# Varying an antibody Fv against UPF0102 protein CML12_02110

The target is UPF0102 protein CML12_02110, from Opitutae: MVAQWVEGFILIGLMLKFPGIDKIFSAFQSRQWMWWRPKSWNSMSRSEKGARGEALARAYCSKKLGYRCLVRNWRSGRGEIDLICLDGTALVFVEVRLRPVGARISGVHSIDAEKKAVLRRTARAYLQGLKRQPKTYRFDVVSIAFSGSNQYKISHYRNVALF

The starting Fv, numbered sequentially along each chain: VH: EVQLVQSGAEVKKPGESLKISCKGSGYSLQNYYIGWVRQMPGKGLEWMGDIHPGDNDITYSEKFKVQVTISADKSISTAYLQWSSLKASDTAMYYCARTLIDNLGIYLRAYDYWGQGTLVTVSS VL: DIVMTQTPLSLSVTPGQPASISCRSSQSLLHSHGTNFLHWYLQKPGQSPQLLIYKASDRASGVPDRFSGSGSGTDFTLKISRVEAEDVGVYYCSQDLTGHATFGQGTKVEIK

Co-folded model of the target and the binder:
């Protein structure tokens, strides 16, 4: 849901709009505002943007989708799964795609055949390490379109055919 | 060696604010959840919530969601628990603790290292 | 929230004898891939809690093999094969099935 794009700013804006609360908040928590303000996309390196995108995707999966997020950045050989979660009884492998707003190809459609094969092989390696096989498992894609200084939109593509 | 060192005991009055700290060493704090656990005098353990300092992923127990704020500063390897307005019922021992990551990479809320505790006393 | 119920709440044990503590959850803690999200702690008098068992049966680092965990789903047991004086304290089970943890009410173990 796109509400998360604005909630960070709304929270800060709402706090500033209530001066009585601001006095208490300023005396007590002024340094924490600095820690909670997102860095501008334009000031981030490629690595920092990727880490931010993964953090946003994890928060979306856990807070909005209600997934139990189990494993982060699982690696096997040259492959990596960004996030492994539970959605009820299903084991969900999550690929995070980060793109600027206006990119010609959406996050889901930007996954080429070689990447799909690597993701599939990597996910199967994880499954082989389990003591019991889950009855259901799938891939999801969480696509983050970023813009401006701090803006983003999240699109969730459930059950993408990567297996 | 992994250590979690908490800030010292606090004596406060109702309505005052408070921020207590948990400093980690001997491991990369940004990669592990730090949980906060309350123990009221003579009572059992209560999970308050946790934070992953690397990406500021915070989960609160429903009971404590509006009572406290959990935060972290990964640049100084420190997690925080804070109140904007303390009540006498906040008198308790507060522990921080680090999550275990198992051999399958699962972030469990099984806490393998604990701080020494911070006693908070709130009285008139 | 998932409720964790421990029995007994208090236990007096003769040194060298076994002890057994039960933990029951209001929901199954067994995930479809075979993991039980159930953990055990000991809090010795005046100390912080320490992890004993995680995922129902895995011993934490440095925990003696006289401690063992068993059970699955909703019913779990912590066993101490031979209780020693250093095992005195309060034992807690906990769960984190959904990423929200809850603790049992505790079982006080003392030497008789």
């Amino acid at each position: 849901m796109v509400a998360q794009w604005v909630e960070g700013f709304i929270l800060i804006g709402l706090m500033l709009k209530f001066p009585g609360i601001d006095k208490i908040f300023s005396a007590f928590q002024s340094r924490q505002w600095m820690w909670w303000r997102p860095k501008s996309w334009n000031s981030m390196s490629r690595s920092e943007k990727g880490a931010r995108g993964e953090a946003l995707a994890r928060a979306y999966c856990s807070k909005k989708l209600g997934y139990r997020c189990l494993v982060r950045n699982w690696r096997s050989g040259r492959g990596e799964i960004d996030l492994i979660c539970l959605d009820g009884t299903a084991l969900v492998f999550v690929e995070v795609r980060l793109r600027p707003v206006g990119a010609r190809i959406s996050g889901v459609h930007s996954i080429d055949a070689e990447k799909k094969a690597v993701l599939r092989r990597t996910a199967r390696a994880y499954l082989q390490g389990l003591k019991r096989q889950p009855k259901t498992y799938r891939f999801d894609v969480v696509s983050i379109a970023f813009s401006g200084s701090n803006q983003y939109k999240i699109s969730h593509y459930r059950n993408v055919a990567l297996f | 060696e992994v250590q979690l060192v908490q800030s010292g005991a606090e004596v406060k009055k109702p309505g005052e604010s408070l921020k207590i700290s948990c400093k980690g060493s001997g491991y990369s704090l940004q990669n592990y959840y730090i949980g906060w656990v309350r123990q009221m005098p003579g009572k059992g353990l209560e999970w308050m919530g946790d934070i992953h300092p690397g990406d500021n992923d915070i989960t609160y127990s429903e009971k404590f969601k509006v009572q406290v704020t959990i935060s972290a500063d990964k640049s100084i390897s420190t997690a925080y628990l804070q109140w904007s307005s303390l009540k006498a019922s906040d008198t308790a021992m507060y522990y921080c603790a680090r999550t275990l990551i198992d051999n399958l990479g699962i972030y469990l809320r099984a806490y393998d290292y604990w701080g020494q505790g911070t006693l908070v006393t709130v009285s008139s | 929230d998932i409720v964790m119920t421990q029995t007994p709440l208090s236990l007096s044990v003769t040194p060298g004898q076994p002890a057994s503590i039960s933990c029951r959850s209001s929901q199954s803690l067994l995930h479809s891939h075979g993991t039980n999200f159930l953990h055990w702690y000991l809090q010795k008098p005046g100390q912080s809690p320490q992890l004993l068992i995680y995922k129902a049966s895995d011993r934490a680092s440095g925990v003696p093999d006289r401690f063992s965990g068993s059970g699955s789903g909703t019913d779990f047991t912590l066993k101490i094969s031979r209780v020693e004086a250093e095992d005195v304290g309060v034992y807690y089970c906990s769960q984190d099935l959904t990423g929200h943890a809850t603790f049992g009410q505790g079982t006080k173990v003392e030497i008789k």

All structures and changes in binding described here are computed, not measured.

## 1. VH Tyr107 to glutamate

With glutamate in place of VH Tyr107, the predicted grip on the target is far tighter than before. Both residues at this CDR-H3 position lie against target Arg72 and hydrogen-bond to target Leu70, backbone to backbone. Glutamate adds a salt bridge to Arg72, while VH Asp57 loses its own. Placing a negative charge beside that arginine probably explains the gain, and this variant becomes the running best.

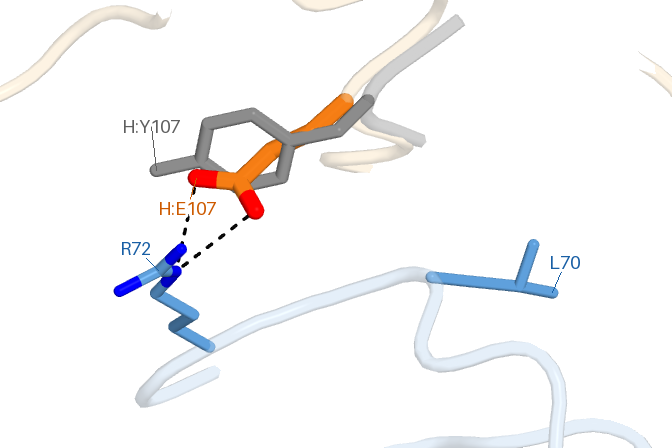
Glutamate (orange) in place of VH Tyr107 (gray), with target Leu70 and Arg72 (blue). These views use one predicted model apiece and draw its polar contacts as dashes; the discussion ignores those that don't recur across predictions.

## 2. VL His31 to valine

If valine is engineered in place of VL His31, the target is expected to find the binder a tighter partner. Both side chains rest on target Leu86, and neighboring VL Ser32 in CDR-L1 now reaches target Pro134. A compact hydrocarbon plausibly suits the leucine better than a polar ring does. Valine joins VH Glu107 in the running best.

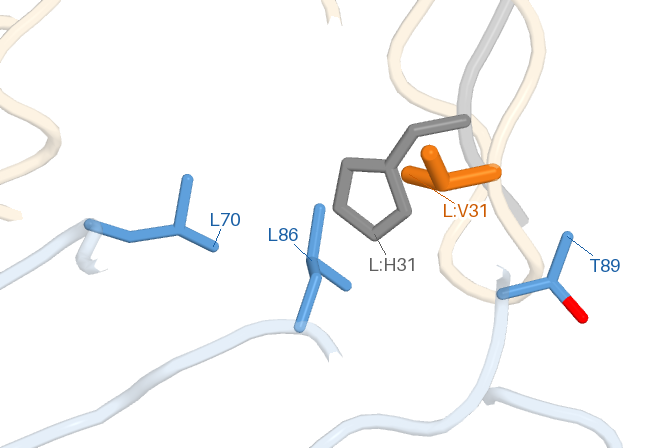
Valine in place of VL His31, with target Leu70, Leu86 and Thr89.

## 3. VL Leu30 to histidine

For histidine in place of VL Leu30, the predicted verdict is an equivalent binder. Either residue only grazes target Arg132, so this CDR-L1 position seems to contribute little. Leucine stays.

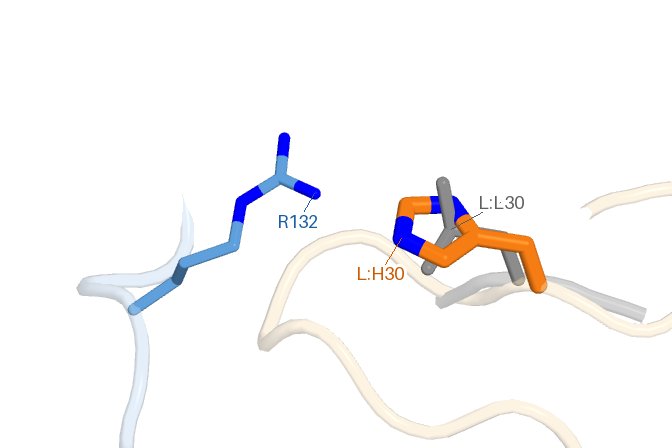
Histidine in place of VL Leu30, with target Arg132.

## 4. VH Asn56 to serine

Serine in place of VH Asn56 leaves the modelled grip about as tight as before. The CDR-H2 asparagine has no consistent partner, and serine merely brushes target Gln32. The binder settles into a different pose without evident benefit, and the running best stands.

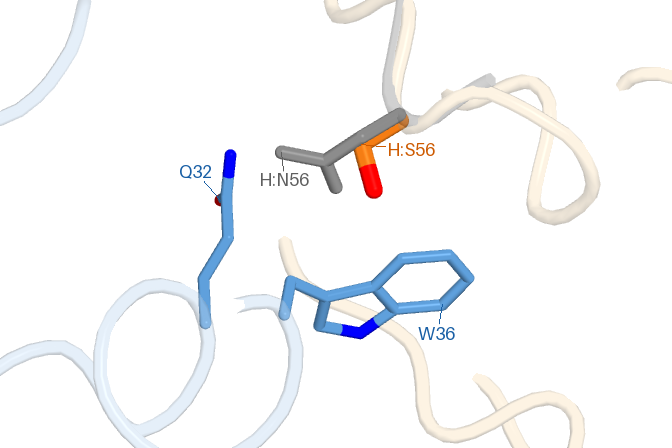
Serine in place of VH Asn56, with target Gln32 and Trp36 and the old binder superposed on the new pose.

## 5. VH Leu108 to glycine

If glycine goes in place of VH Leu108, the target is predicted to find a looser partner. Both residues hardly meet target Arg68, so the contacts do not explain the loss. Glycine may make CDR-H3 too flexible, and leucine is kept.

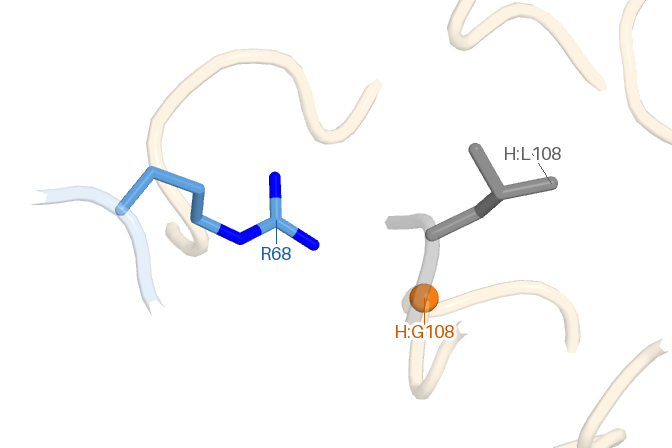
Glycine in place of VH Leu108, with target Arg68.

## 6. VH Arg109 to glutamine

For glutamine in place of VH Arg109, the computed verdict is a greatly impaired binder. The replacement removes a positive charge close to target Arg68, which looks helpful, and VH Tyr33 and Glu107 gain contacts with target Arg58. However, VH Leu104 loses its backbone hydrogen bond and packing with target Tyr126. Arginine may hold CDR-H3 in a shape that outweighs the repulsion, and it stays.

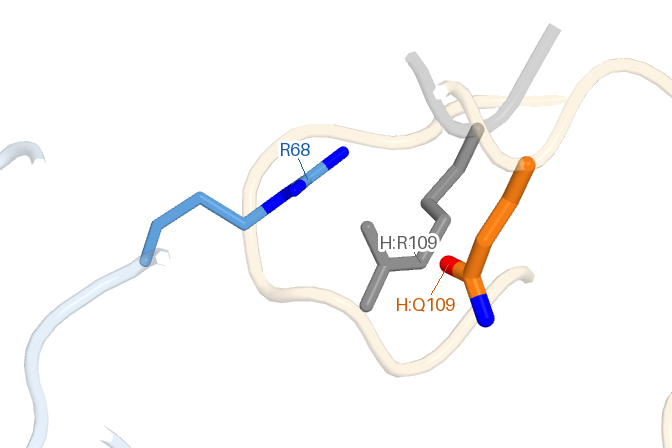
Glutamine in place of VH Arg109, with target Arg68.

## 7. VH Tyr33 to phenylalanine

With phenylalanine in place of VH Tyr33, the predicted grip is essentially unchanged. Without its hydroxyl, this CDR-H1 ring gives up a hydrogen bond to target Arg72 and only skims that residue and Arg58. The bond appears dispensable, though the running best retains tyrosine.

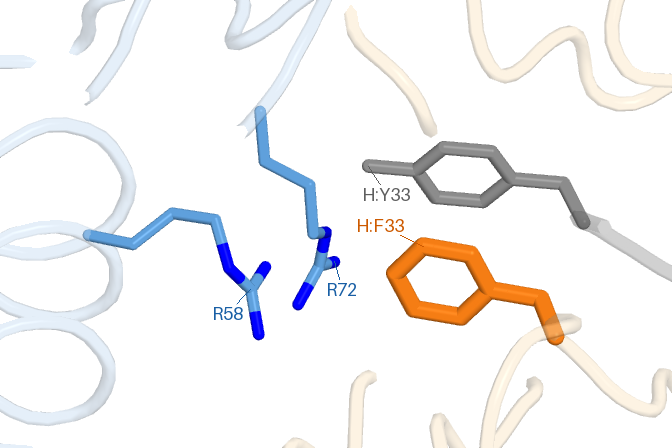
Phenylalanine in place of VH Tyr33, with target Arg58 and Arg72.

## 8. VH Tyr33 to glutamate

If glutamate is put in place of VH Tyr33, the binder is expected to be a looser partner. The hydrogen bond to target Arg72 gives way to salt bridges from VH Glu33 and Glu107 to target Arg58, while VL Ser32 loses its packing against target Thr89. Since phenylalanine is tolerated, the ring may matter more than an added charge pair. Tyrosine stays.

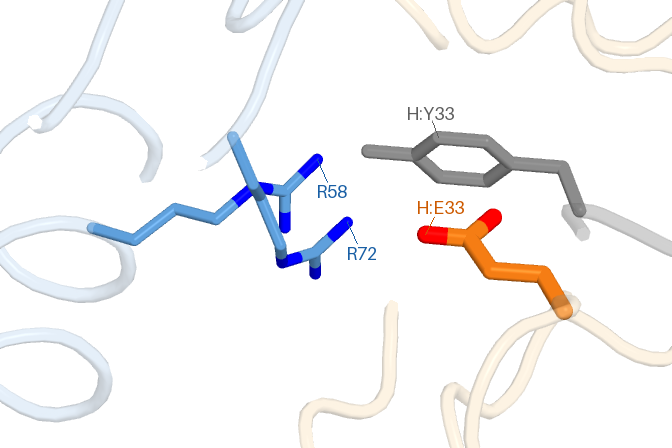
Glutamate in place of VH Tyr33, with target Arg58 and Arg72.

## 9. VL Asp96 to glutamate

Glutamate in place of VL Asp96 gives a binder computed to be equivalent. Either acid in CDR-L3 makes a salt bridge and a backbone hydrogen bond to target Arg68, suggesting that the extra length is easily accommodated. A seemingly marginal bond from the VH Glu107 backbone to that arginine drops out. Aspartate is kept.

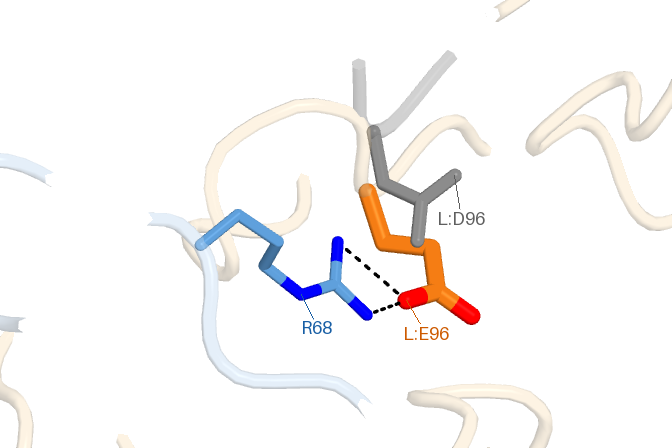
Glutamate in place of VL Asp96, with target Arg68.

## 10. VH Gly105 to phenylalanine

With phenylalanine in place of VH Gly105, the modelled grip is far looser. Glycine lightly touches target Leu70 and Val71, whereas the ring leans on target Trp74, and VH Glu107 gains contacts with target Arg58 and Leu70. Yet VH Leu104 again loses its hold on target Tyr126. The bulk probably distorts CDR-H3, and glycine remains.

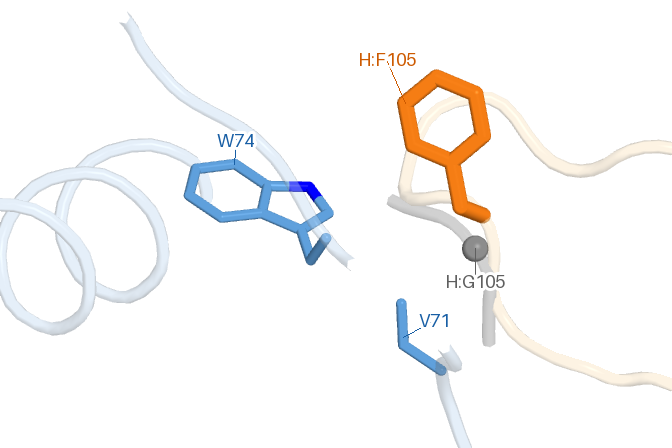
Phenylalanine in place of VH Gly105, with target Val71 and Trp74.

## 11. VL Ser32 to glutamine

If glutamine stands in place of VL Ser32, the target is predicted to find much the same partner. Serine already hydrogen-bonds to the backbone of target Thr89 and sits against Thr89 and Pro134. Glutamine extends the hydrogen bonding to target Lys135 and Thr136 and meets Ala90. The cost of ordering and desolvating a longer polar side chain may cancel these gains, and serine stays.

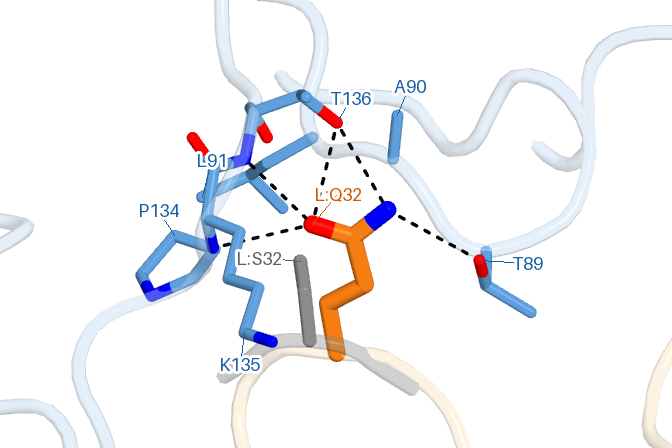
Glutamine in place of VL Ser32, with target Thr89, Ala90, Pro134, Lys135 and Thr136.

## 12. VL Thr98 to arginine

For arginine in place of VL Thr98, the predicted verdict is a comparable binder. Neither CDR-L3 residue does more than graze target Arg68. VL Phe37 gains packing against that arginine while VH Leu104 loses packing against target Tyr126, possibly an even trade. Threonine is retained.

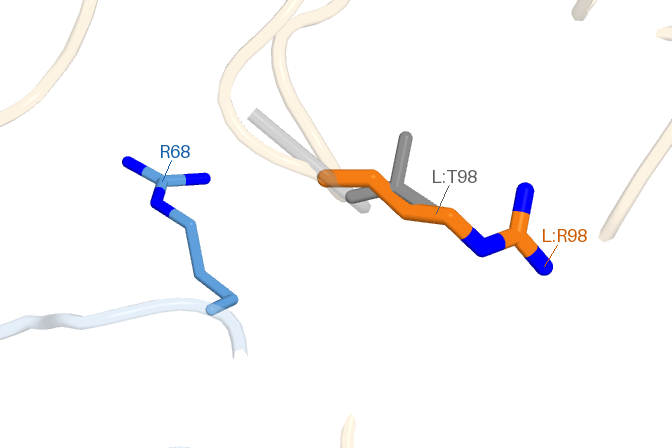
Arginine in place of VL Thr98, with target Arg68.

## 13. VL Ala60 to phenylalanine

Phenylalanine in place of VL Ala60 makes the computed grip neither noticeably tighter nor looser. This CDR-L2 position has no lasting contact with the target in either form, so the ring presumably has nothing to engage. Alanine stays.

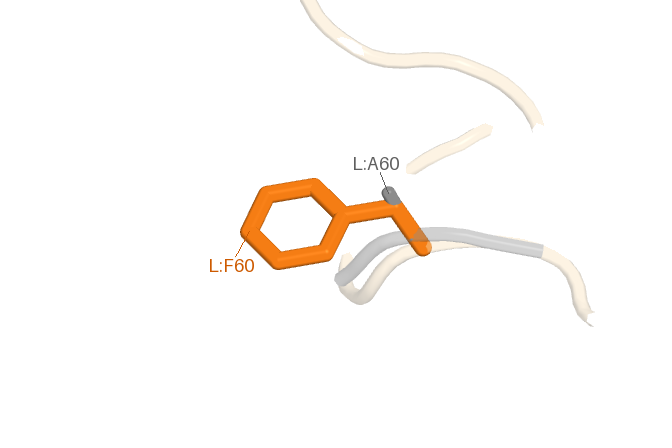
Phenylalanine in place of VL Ala60, with the old binder superposed on the new pose and no target residue near enough to draw.

## 14. VL Phe37 to methionine

If methionine is built in place of VL Phe37, the target is expected to find a looser partner. The CDR-L1 ring lies across target Leu70 and Leu86, whereas methionine scarcely reaches Leu70 and Arg68. VH Leu104 also lets go of target Tyr126. A rigid ring seems to cover this hydrophobic patch better than a flexible chain, and phenylalanine is kept.

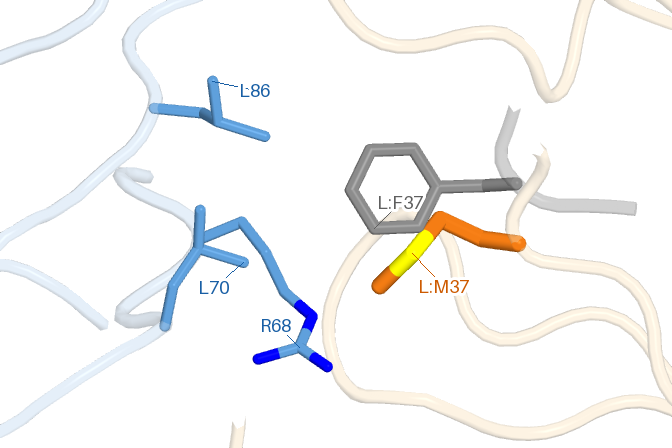
Methionine in place of VL Phe37, with target Arg68, Leu70 and Leu86.

## 15. VL His33 to isoleucine

For isoleucine in place of VL His33, the predicted verdict is an improved binder. Isoleucine keeps this CDR-L1 position against target Leu130 and Pro134, adds Leu91, and forms a hydrogen bond between its own backbone and that of target Arg132. The VH Glu107 backbone bond to target Arg68 is lost, but a better hydrophobic fit probably outweighs it. Isoleucine enters the running best.

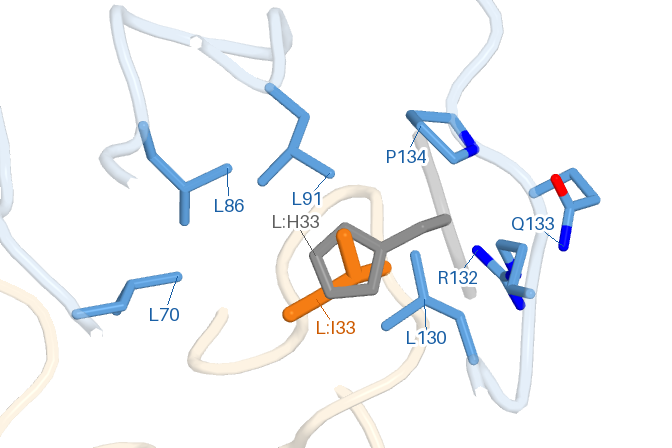
Isoleucine in place of VL His33, with target Leu91, Leu130, Arg132 and Pro134.

## 16. VL Leu30 to tyrosine

With tyrosine in place of VL Leu30, the modelled grip roughly matches that of the new running best. Tyrosine turns a glancing contact with target Arg132 into a hydrogen bond, but VL Ile33 slips off target Pro134. These effects may offset each other, and leucine stays.

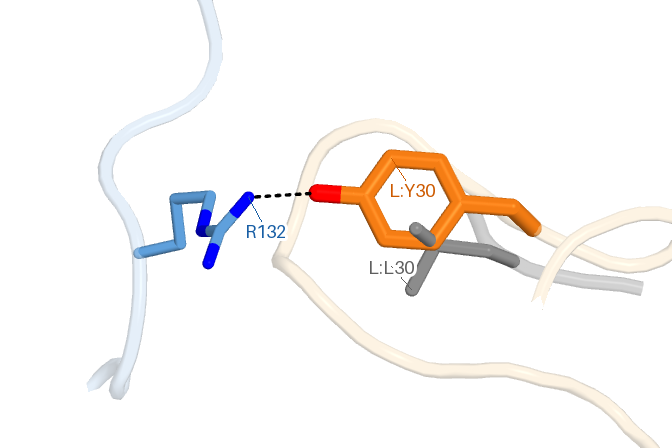
Tyrosine in place of VL Leu30, with target Arg132.

## 17. VL Leu30 to valine

If valine goes in place of VL Leu30, the target is predicted to find an essentially unchanged partner. Like leucine, valine only brushes target Arg132, consistent with a tolerant position at the rim of the interface. The replacement is not carried forward.

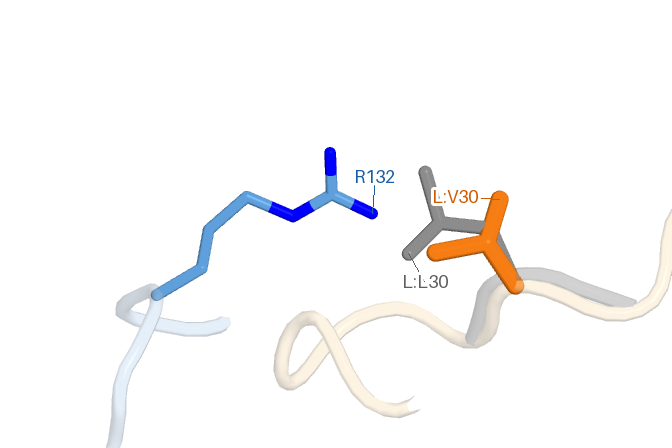
Valine in place of VL Leu30, with target Arg132.

## What this target wants from a binder

The best design overall carries VH Glu107, VL Val31 and VL Ile33, and is predicted to bind far better than the start: VH: EVQLVQSGAEVKKPGESLKISCKGSGYSLQNYYIGWVRQMPGKGLEWMGDIHPGDNDITYSEKFKVQVTISADKSISTAYLQWSSLKASDTAMYYCARTLIDNLGIELRAYDYWGQGTLVTVSS VL: DIVMTQTPLSLSVTPGQPASISCRSSQSLLVSIGTNFLHWYLQKPGQSPQLLIYKASDRASGVPDRFSGSGSGTDFTLKISRVEAEDVGVYYCSQDLTGHATFGQGTKVEIK

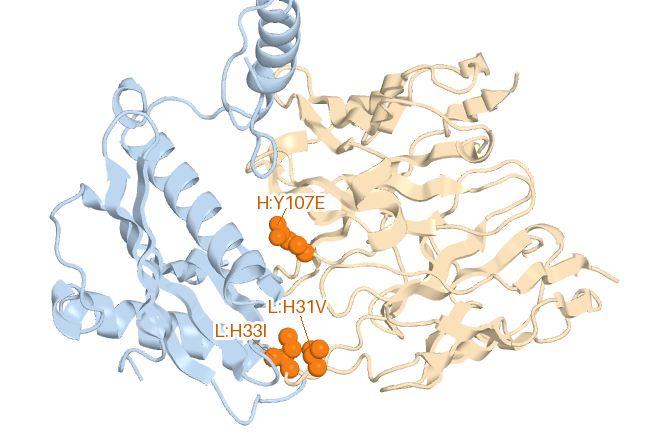
The final complex, with the target pale blue, the binder pale orange and the side chains that differ from the start as orange spheres.

The predictions favor acids placed precisely against the target's basic residues. Glutamate at VH 107 gives the largest gain, pairing with target Arg72 while its backbone bonds to Leu70. VH Asp55 also meets target Arg72, VH Asp57 meets target Arg58 and Lys63, and either acid at VL 96 serves target Arg68. Charge does not help everywhere, since VH 33 fares better as an aromatic ring.

In CDR-L1, the predictions favor hydrophobic side chains against the target's leucines: valine at VL 31 on Leu86, isoleucine at VL 33 on Leu91 and Leu130, and phenylalanine at VL 37 on Leu70.

They also favor preserving Gly105, Leu108 and Arg109 in VH, probably for the shape of CDR-H3. Both of the largest predicted losses coincide with VH Leu104 parting from target Tyr126, so replacements that break this contact are best avoided. Those tried at VH 56 and at VL 30, 32, 60 and 98 bring no clear predicted benefit, even when they add hydrogen bonds.